Side-chain swaps in a minibinder against a Negativicutes protein

The target was a pyridoxamine 5'-phosphate oxidase N-terminal domain-containing protein from Negativicutes, possibly just one domain of it: MFSPQITAILKKQLFFLGTTCEGTPRVRPMRPFVDSEGNIWLISYKGTEKNKEIELNNKVELCTVDNNDVLRLQGFLLQEKDIRLEEIKDIRQQIFDNLPNVKDIFKDASDANMVVYKLSVSNVIFRSLDNADISELHFKL

The starting design was a 76-residue minibinder: SREFLQAALRSLLFILSIFDPGVLGPNHPEYDRLVREYVDAAARGPPAAPELEAAKRRIIDFVKEKVDEANAARHQ

Structure prediction before any mutation:
Amino acid sequence: MFSPQITAILKKQLFFLGTTCEGTPRVRPMRPFVDSEGNIWLISYKGTEKNKEIELNNKVELCTVDNNDVLRLQGFLLQEKDIRLEEIKDIRQQIFDNLPNVKDIFKDASDANMVVYKLSVSNVIFRSLDNADISELHFKL
Amino acid sequence: SREFLQAALRSLLFILSIFDPGVLGPNHPEYDRLVREYVDAAARGPPAAPELEAAKRRIIDFVKEKVDEANAARHQ
């Protein structure tokens, strides 16, 4: 599980999601959703470029900067077809209930245009200048 | 107020994160105009809340249309 510091960053910050498109890197803004168990979920509108990129190559990185802290999460995205139906129904309802702006885009928690991904984290890279050491910290989950 | 503007900008950034900006391509004068209208309403503060919501709806509708057009072209 993530530390309280990393969890707070995940809940507060806008991230940037890196994908590949036939060997070419692509990056866009991404607001992750953190559930009550600390799982990280990404939400997208159906039919966007990121959806096609993820279908072809699901290895991704999320990056953000918060003051002097740099956080990178490396891993892969699980698609809804690879997640238990009851889990995906539950998370869709949590997203719809807890992200007010989502109601401006999607009709309800079962809206077919709402695409949900679960992030499986392989590596966390955290660097904090507040600890007086500029060296990058790595761990593998 | 500053809080109102911040909330409005967070809403716009959320919308952009959902719709992947790449679908619009470069040089979208209509999109730029819609975003300017949104930001202008946000800057006027809470009395402009109805204008802000209308401007948000126009941005969402525009980007949905562009995603739908791109998807239809792929089925040709």

The target's site combined nonpolar side chains, including L14, P29, I43, Y45, I105 and F106, with polar and charged ones such as R28, R31, K50, N101 and D104. The binder met it with helix 1, the following loop and helix 3. All structures and outcomes here were computed, and none came from an experiment. Each mutant was built from, and compared with, the best design so far, called the reference.

The first swap, F14I, changed a helix 1 phenylalanine that lay against the target's R31, L99, N101, V102 and I105. The predicted outcome was a gain in binding, and the mutant became the reference. Isoleucine touched target R31, P100 and N101, while the binder's I15 newly reached N101. The smaller side chain may have let the helix settle differently against this target loop.

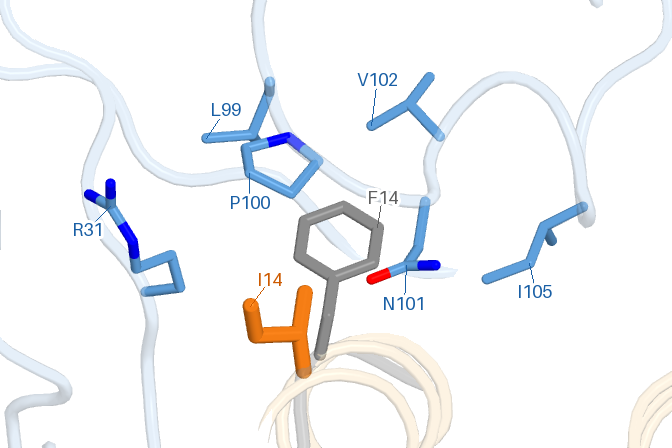
F14I is shown with the old side chain in gray, the new one in orange, and target residues including R31, P100 and N101 in blue. Dashes in these pictures mark polar contacts in a single prediction; some don't hold up in repeat predictions, and the text doesn't count them.

I14M was paired with F19H, replacing the isoleucine beside target R31, P100 and N101 and a loop phenylalanine resting on target Y45 and I105. Modelled binding deteriorated sharply versus the reference. No reliable pose emerged, and this mutant alone could not separate the effects of flexible methionine and polar histidine.

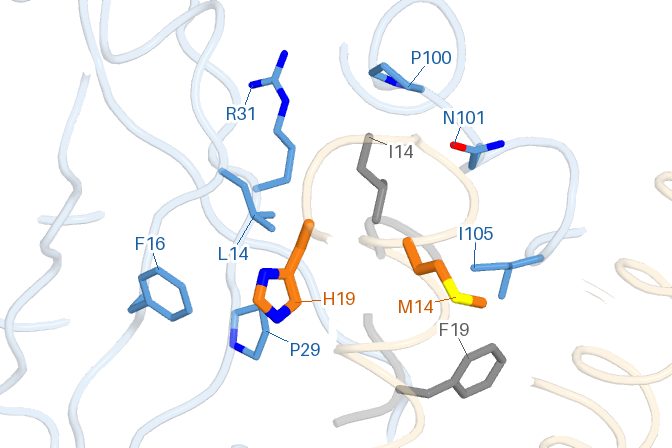
I14M and F19H are overlaid on the reference pose near target R31, P100, N101 and I105.

R57Y and K64M altered helix 3, where R57 hydrogen-bonded to the backbone of target D104 and K64 leaned on target Y45. Predicted affinity was severely compromised, and the binder could not be placed with confidence. Removing positive charge near the acidic D104 may have mattered, although neither swap was isolated.

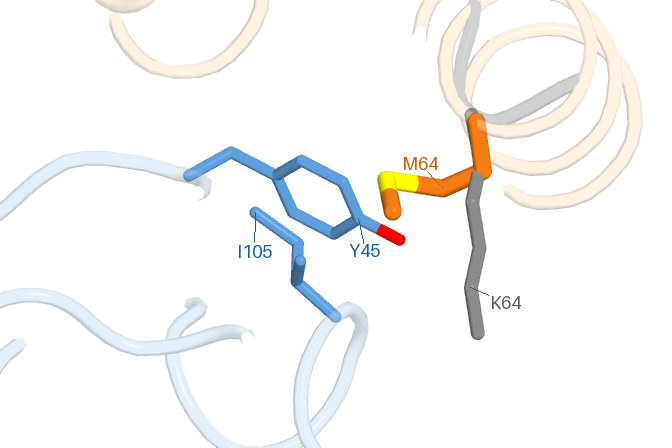
K64M is overlaid on the reference pose beside target Y45 and I105.

D20R reversed a charge in the binder's loop. The aspartate formed a salt bridge with target R28, touched K50 and hydrogen-bonded to its backbone, and sat near the similarly charged E49. With arginine present, the binder's hold was predicted to loosen greatly. The pose was uncertain, but a long cation would plausibly be repelled by target R28 and K50.

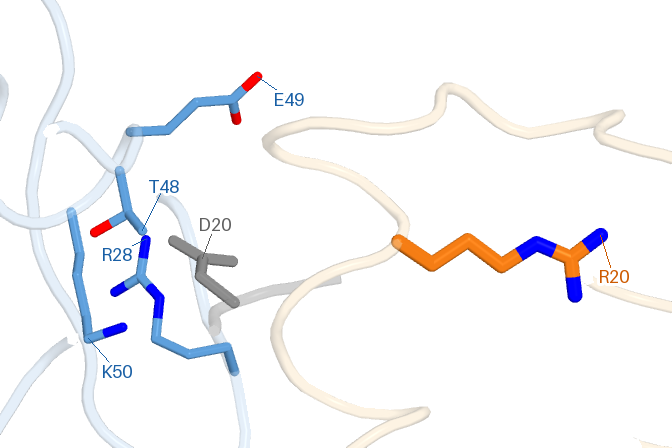
D20R is overlaid on the reference pose among target R28, T48, E49 and K50.

S17N enlarged a helix 1 serine that sat against target P29 and hydrogen-bonded through its backbone to target K50. The computed binding outlook was strongly negative. There were no trustworthy contacts to inspect, though asparagine may simply have needed more room than was available.

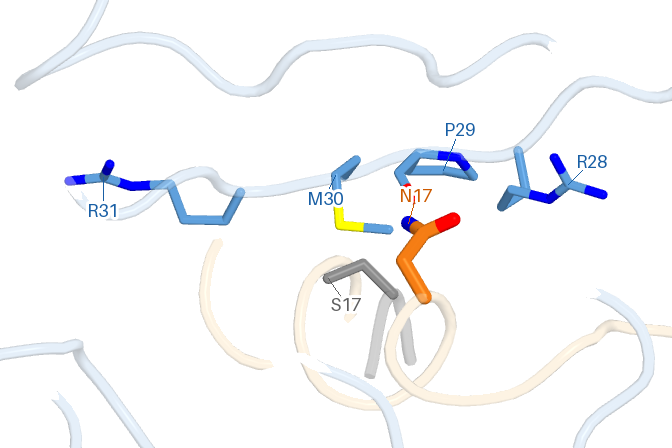
S17N is overlaid on the reference pose near target R28, P29, M30 and R31.

D20L put a nonpolar side chain in place of the aspartate that engaged target R28 and K50. Against the reference, the prediction was a large loss of binding, without a dependable pose. Leucine branches much as aspartate does, but its side chain forms neither salt bridges nor hydrogen bonds, so shape alone seemed insufficient.

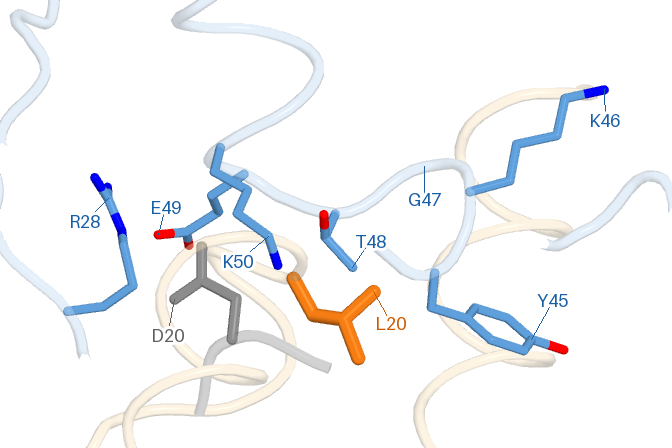
D20L is overlaid on the reference pose near target R28, T48, E49 and K50.

S11L and D20A together replaced the helix 1 serine hydrogen-bonded to target N101 and the aspartate bridging to target R28. Binding was predicted to deteriorate steeply, and the binder's placement was unresolved. Given the other swaps at position 20, losing aspartate could have sufficed, leaving the effect of S11L unknown.

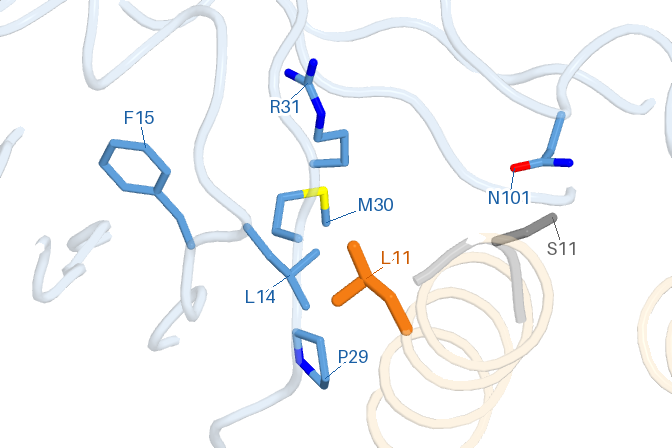
S11L is overlaid on the reference pose with target residues including L14, R31 and N101.

F19H was then made alone, exchanging the ring that touched target Y45 and I105 for a more polar one. Computed affinity fell far below that of the reference, again with no convincing pose. Histidine probably suited this nonpolar patch poorly. The result also showed that F19H could account for the earlier double mutant without any contribution from I14M.

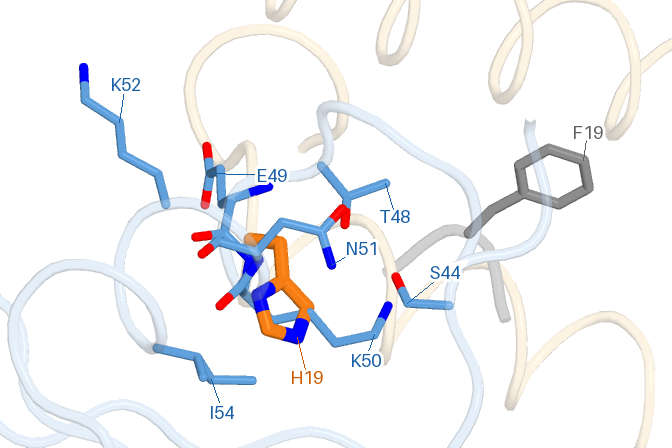
F19H is overlaid on the reference pose with target residues including S44, T48, E49 and K50.

D20Q substituted a longer, neutral amide for the carboxylate beside target R28 and K50. The binder's hold was expected to slacken drastically, and no pose was well supported. Polarity alone apparently could not stand in for aspartate's charge, its short reach, or both.

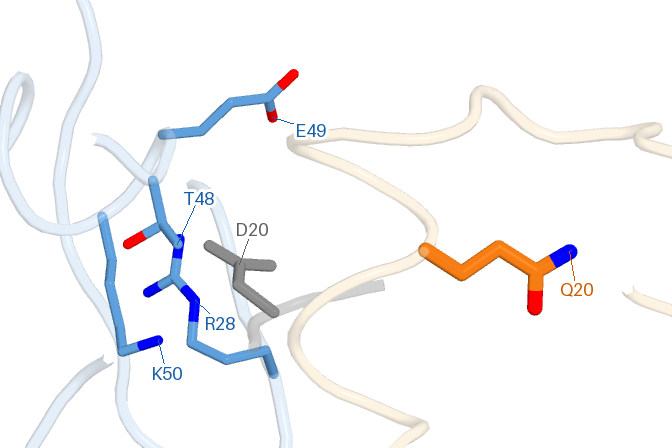
D20Q is overlaid on the reference pose beside target R28, T48, E49 and K50.

I15F introduced an aromatic ring on helix 1, where isoleucine touched target N101 and I105. The predicted outlook for binding was negative. Phenylalanine kept both partners, and the binder's R57 even gained a salt bridge to target D104. The contacts did not explain the decline, though the ring may have fitted less comfortably.

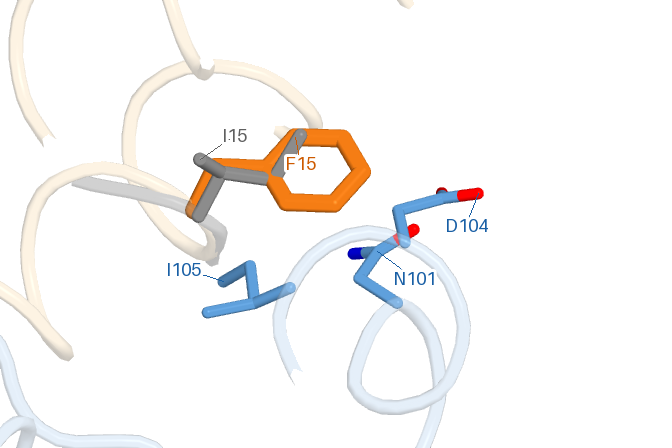
I15F is shown with target N101, D104 and I105.

S11D placed a charge where serine hydrogen-bonded to target N101. The modelled binding outcome was a wash, so the reference stayed. Aspartate preserved the bond, suggesting that either small polar residue could serve. Elsewhere, binder I14 lost touch with target P100, and binder R10 gained a hydrogen bond to the backbone of target K12 while approaching the positively charged R31.

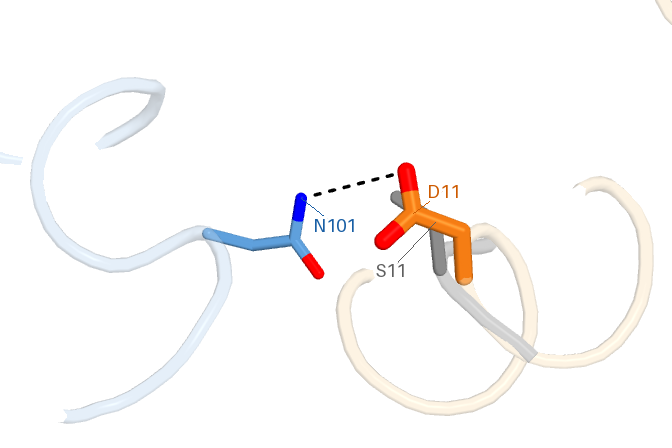
S11D is shown beside target N101.

S17T added a methyl group to the serine next to target P29 and K50. Predicted binding deteriorated greatly. Threonine retained those contacts and added target M30, while binder R10 and I14 shifted contacts as they had with S11D. Nothing there clearly explained so large a drop, but together with S17N it suggested a tight size limit.

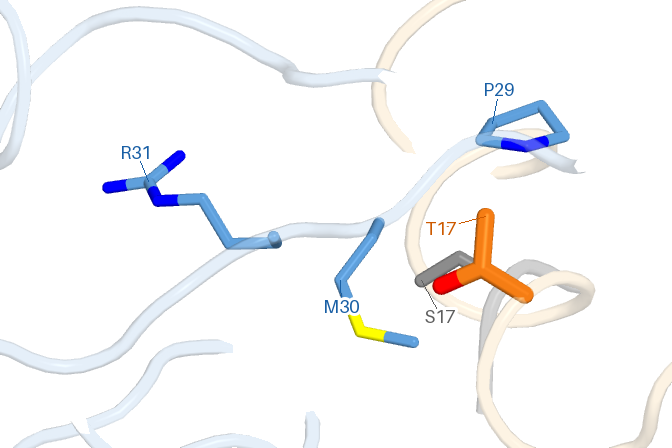
S17T is shown against target P29, M30 and R31.

F19V shrank the loop residue lying on target Y45 and I105. Predicted affinity improved, and this mutant became the reference, carrying F14I with it. Valine kept both partners. Binder D20 gained a salt bridge to target K50 and no longer sat close to E49, while binder R10 again met target K12 and R31. The bond from binder S11 to target N101 disappeared, as did the packing of binder I18 against target Y45. A compact nonpolar residue may have allowed the loop to seat better.

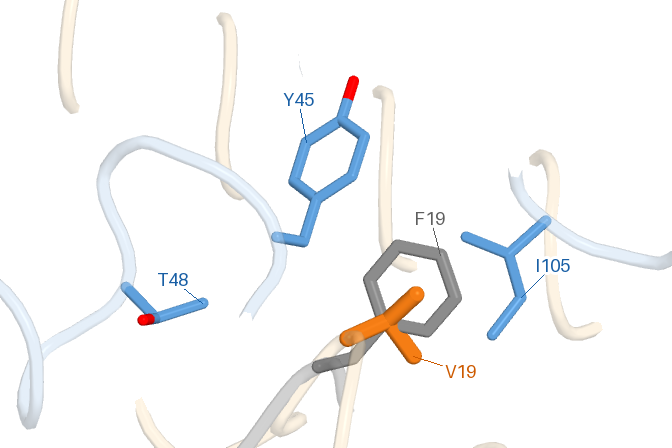
F19V is shown with target Y45, T48 and I105.

E3P and N71D came together. E3, early in helix 1, had no lasting target contact, and N71 in helix 3 touched target G47. With both swaps present, the binder's hold was predicted to tighten, and both entered the reference. P3 still made no steady contact and D71 still touched G47, so the contacts offered no explanation. Proline might have suited the helix's first turn, or aspartate the charge of nearby target K52, but neither could be credited alone.

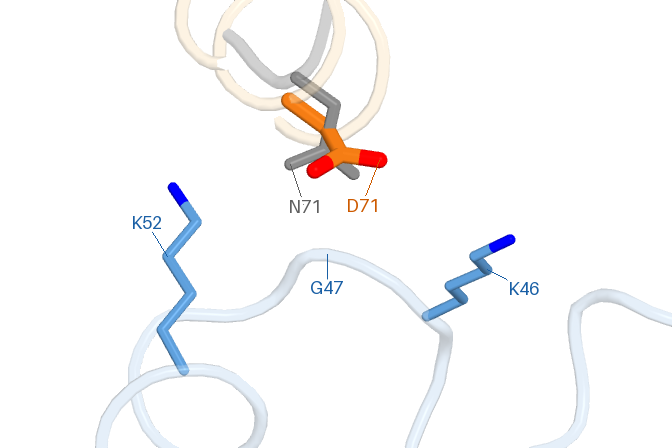
N71D is shown near target K46, G47 and K52.

V19A further trimmed the side chain resting on target Y45 and I105. The computed binding outlook was neutral, and valine was retained. Alanine only grazed target Y45 and T48, suggesting that extensive packing here mattered less than avoiding a bulky or polar ring.

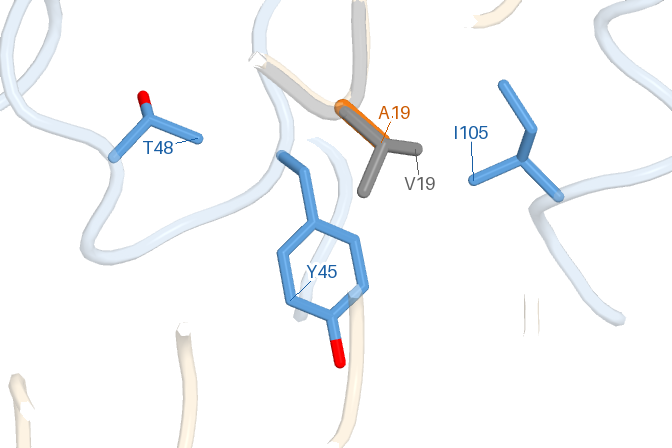
V19A is shown beside target Y45, T48 and I105.

R57K kept the positive charge of an arginine that lay against target D104 and hydrogen-bonded to its backbone. The predicted binding outcome was about even, leaving the reference unchanged. Lysine made no persistent target contact, so arginine's particular interactions appeared dispensable, at least while the charge remained.

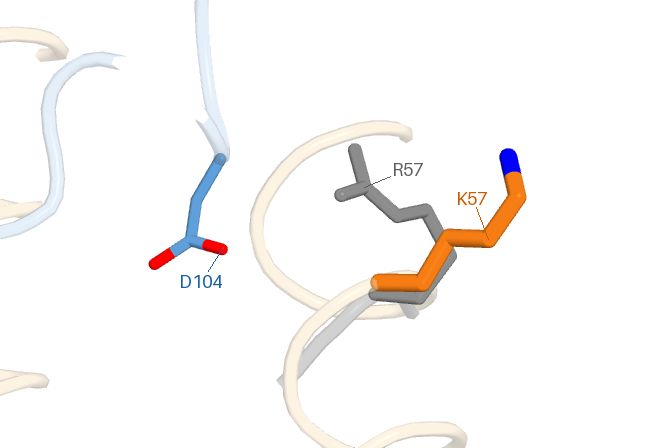
R57K is shown with target D104.

I15M put an unbranched chain in place of the isoleucine touching target N101 and I105. Modelled binding weakened versus the reference, although methionine kept these partners and also reached target D104. As with I15F, an added contact brought no benefit, perhaps because compact isoleucine fitted better than either longer side chain.

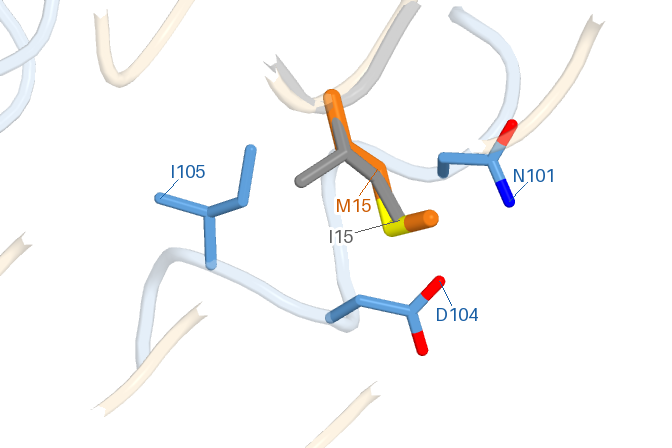
I15M is shown among target N101, D104 and I105.

R10L was combined with I14F, a return to the starting residue. R10 hydrogen-bonded to the backbone of target K12 and lay near R31, while I14 touched target R31 and P100. Predicted affinity was essentially unaltered, and neither swap was kept. L10 made no stable contact, F14 met target L14 and R31, and binder S11 regained its bond to target N101. Relief of charge repulsion might have offset a cost of phenylalanine, or isoleucine's earlier advantage might have depended on the surrounding sequence.

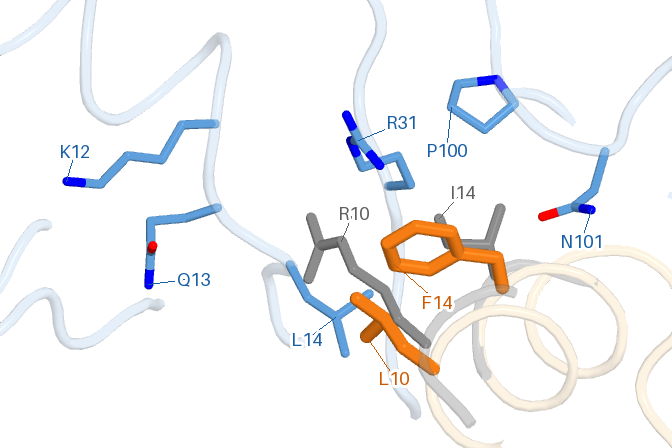
R10L and I14F are shown with target residues including K12, L14, R31 and P100.

The best design overall carried E3P, F14I, F19V and N71D. It had a confidently modelled interface and was predicted to bind far better than the start: SRPFLQAALRSLLIILSIVDPGVLGPNHPEYDRLVREYVDAAARGPPAAPELEAAKRRIIDFVKEKVDEADAARHQ

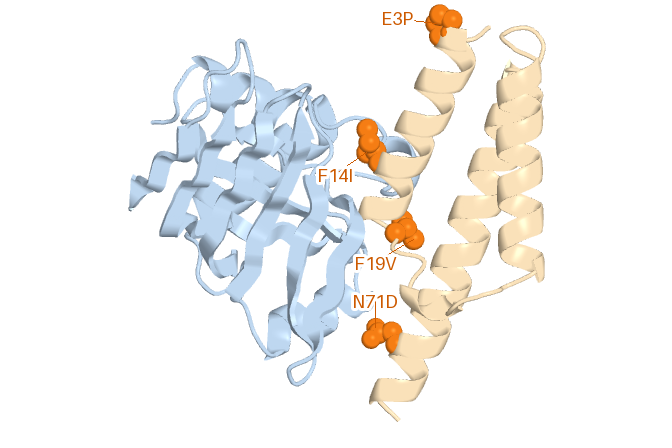
The whole final complex is shown with the target in pale blue, the binder in pale orange, and side chains that differ from the start as orange spheres.

For this target, the predictions favored compact side chains along helix 1 and its loop: isoleucine at 14 against target R31 and P100, isoleucine at 15 against N101 and I105, serine at 17 against P29, and valine or alanine at 19 near Y45. Aspartate at 20 outperformed every replacement, although the final model showed it only touching target T48. Binder I18, never varied, nestled against target I43, S44, I105 and F106 and made backbone hydrogen bonds to Y45 and K50.

On helix 3, the favored design placed positive residues near target D104, set K64, V67 and D68 against target Y45, and carried aspartate at 71, tested only alongside proline at 3. The predictions tolerated aspartate at 11 and lysine at 57. They argued against longer side chains at 15, enlarging serine 17, histidine at 19, removing the carboxylate at 20, and making R57Y and K64M together.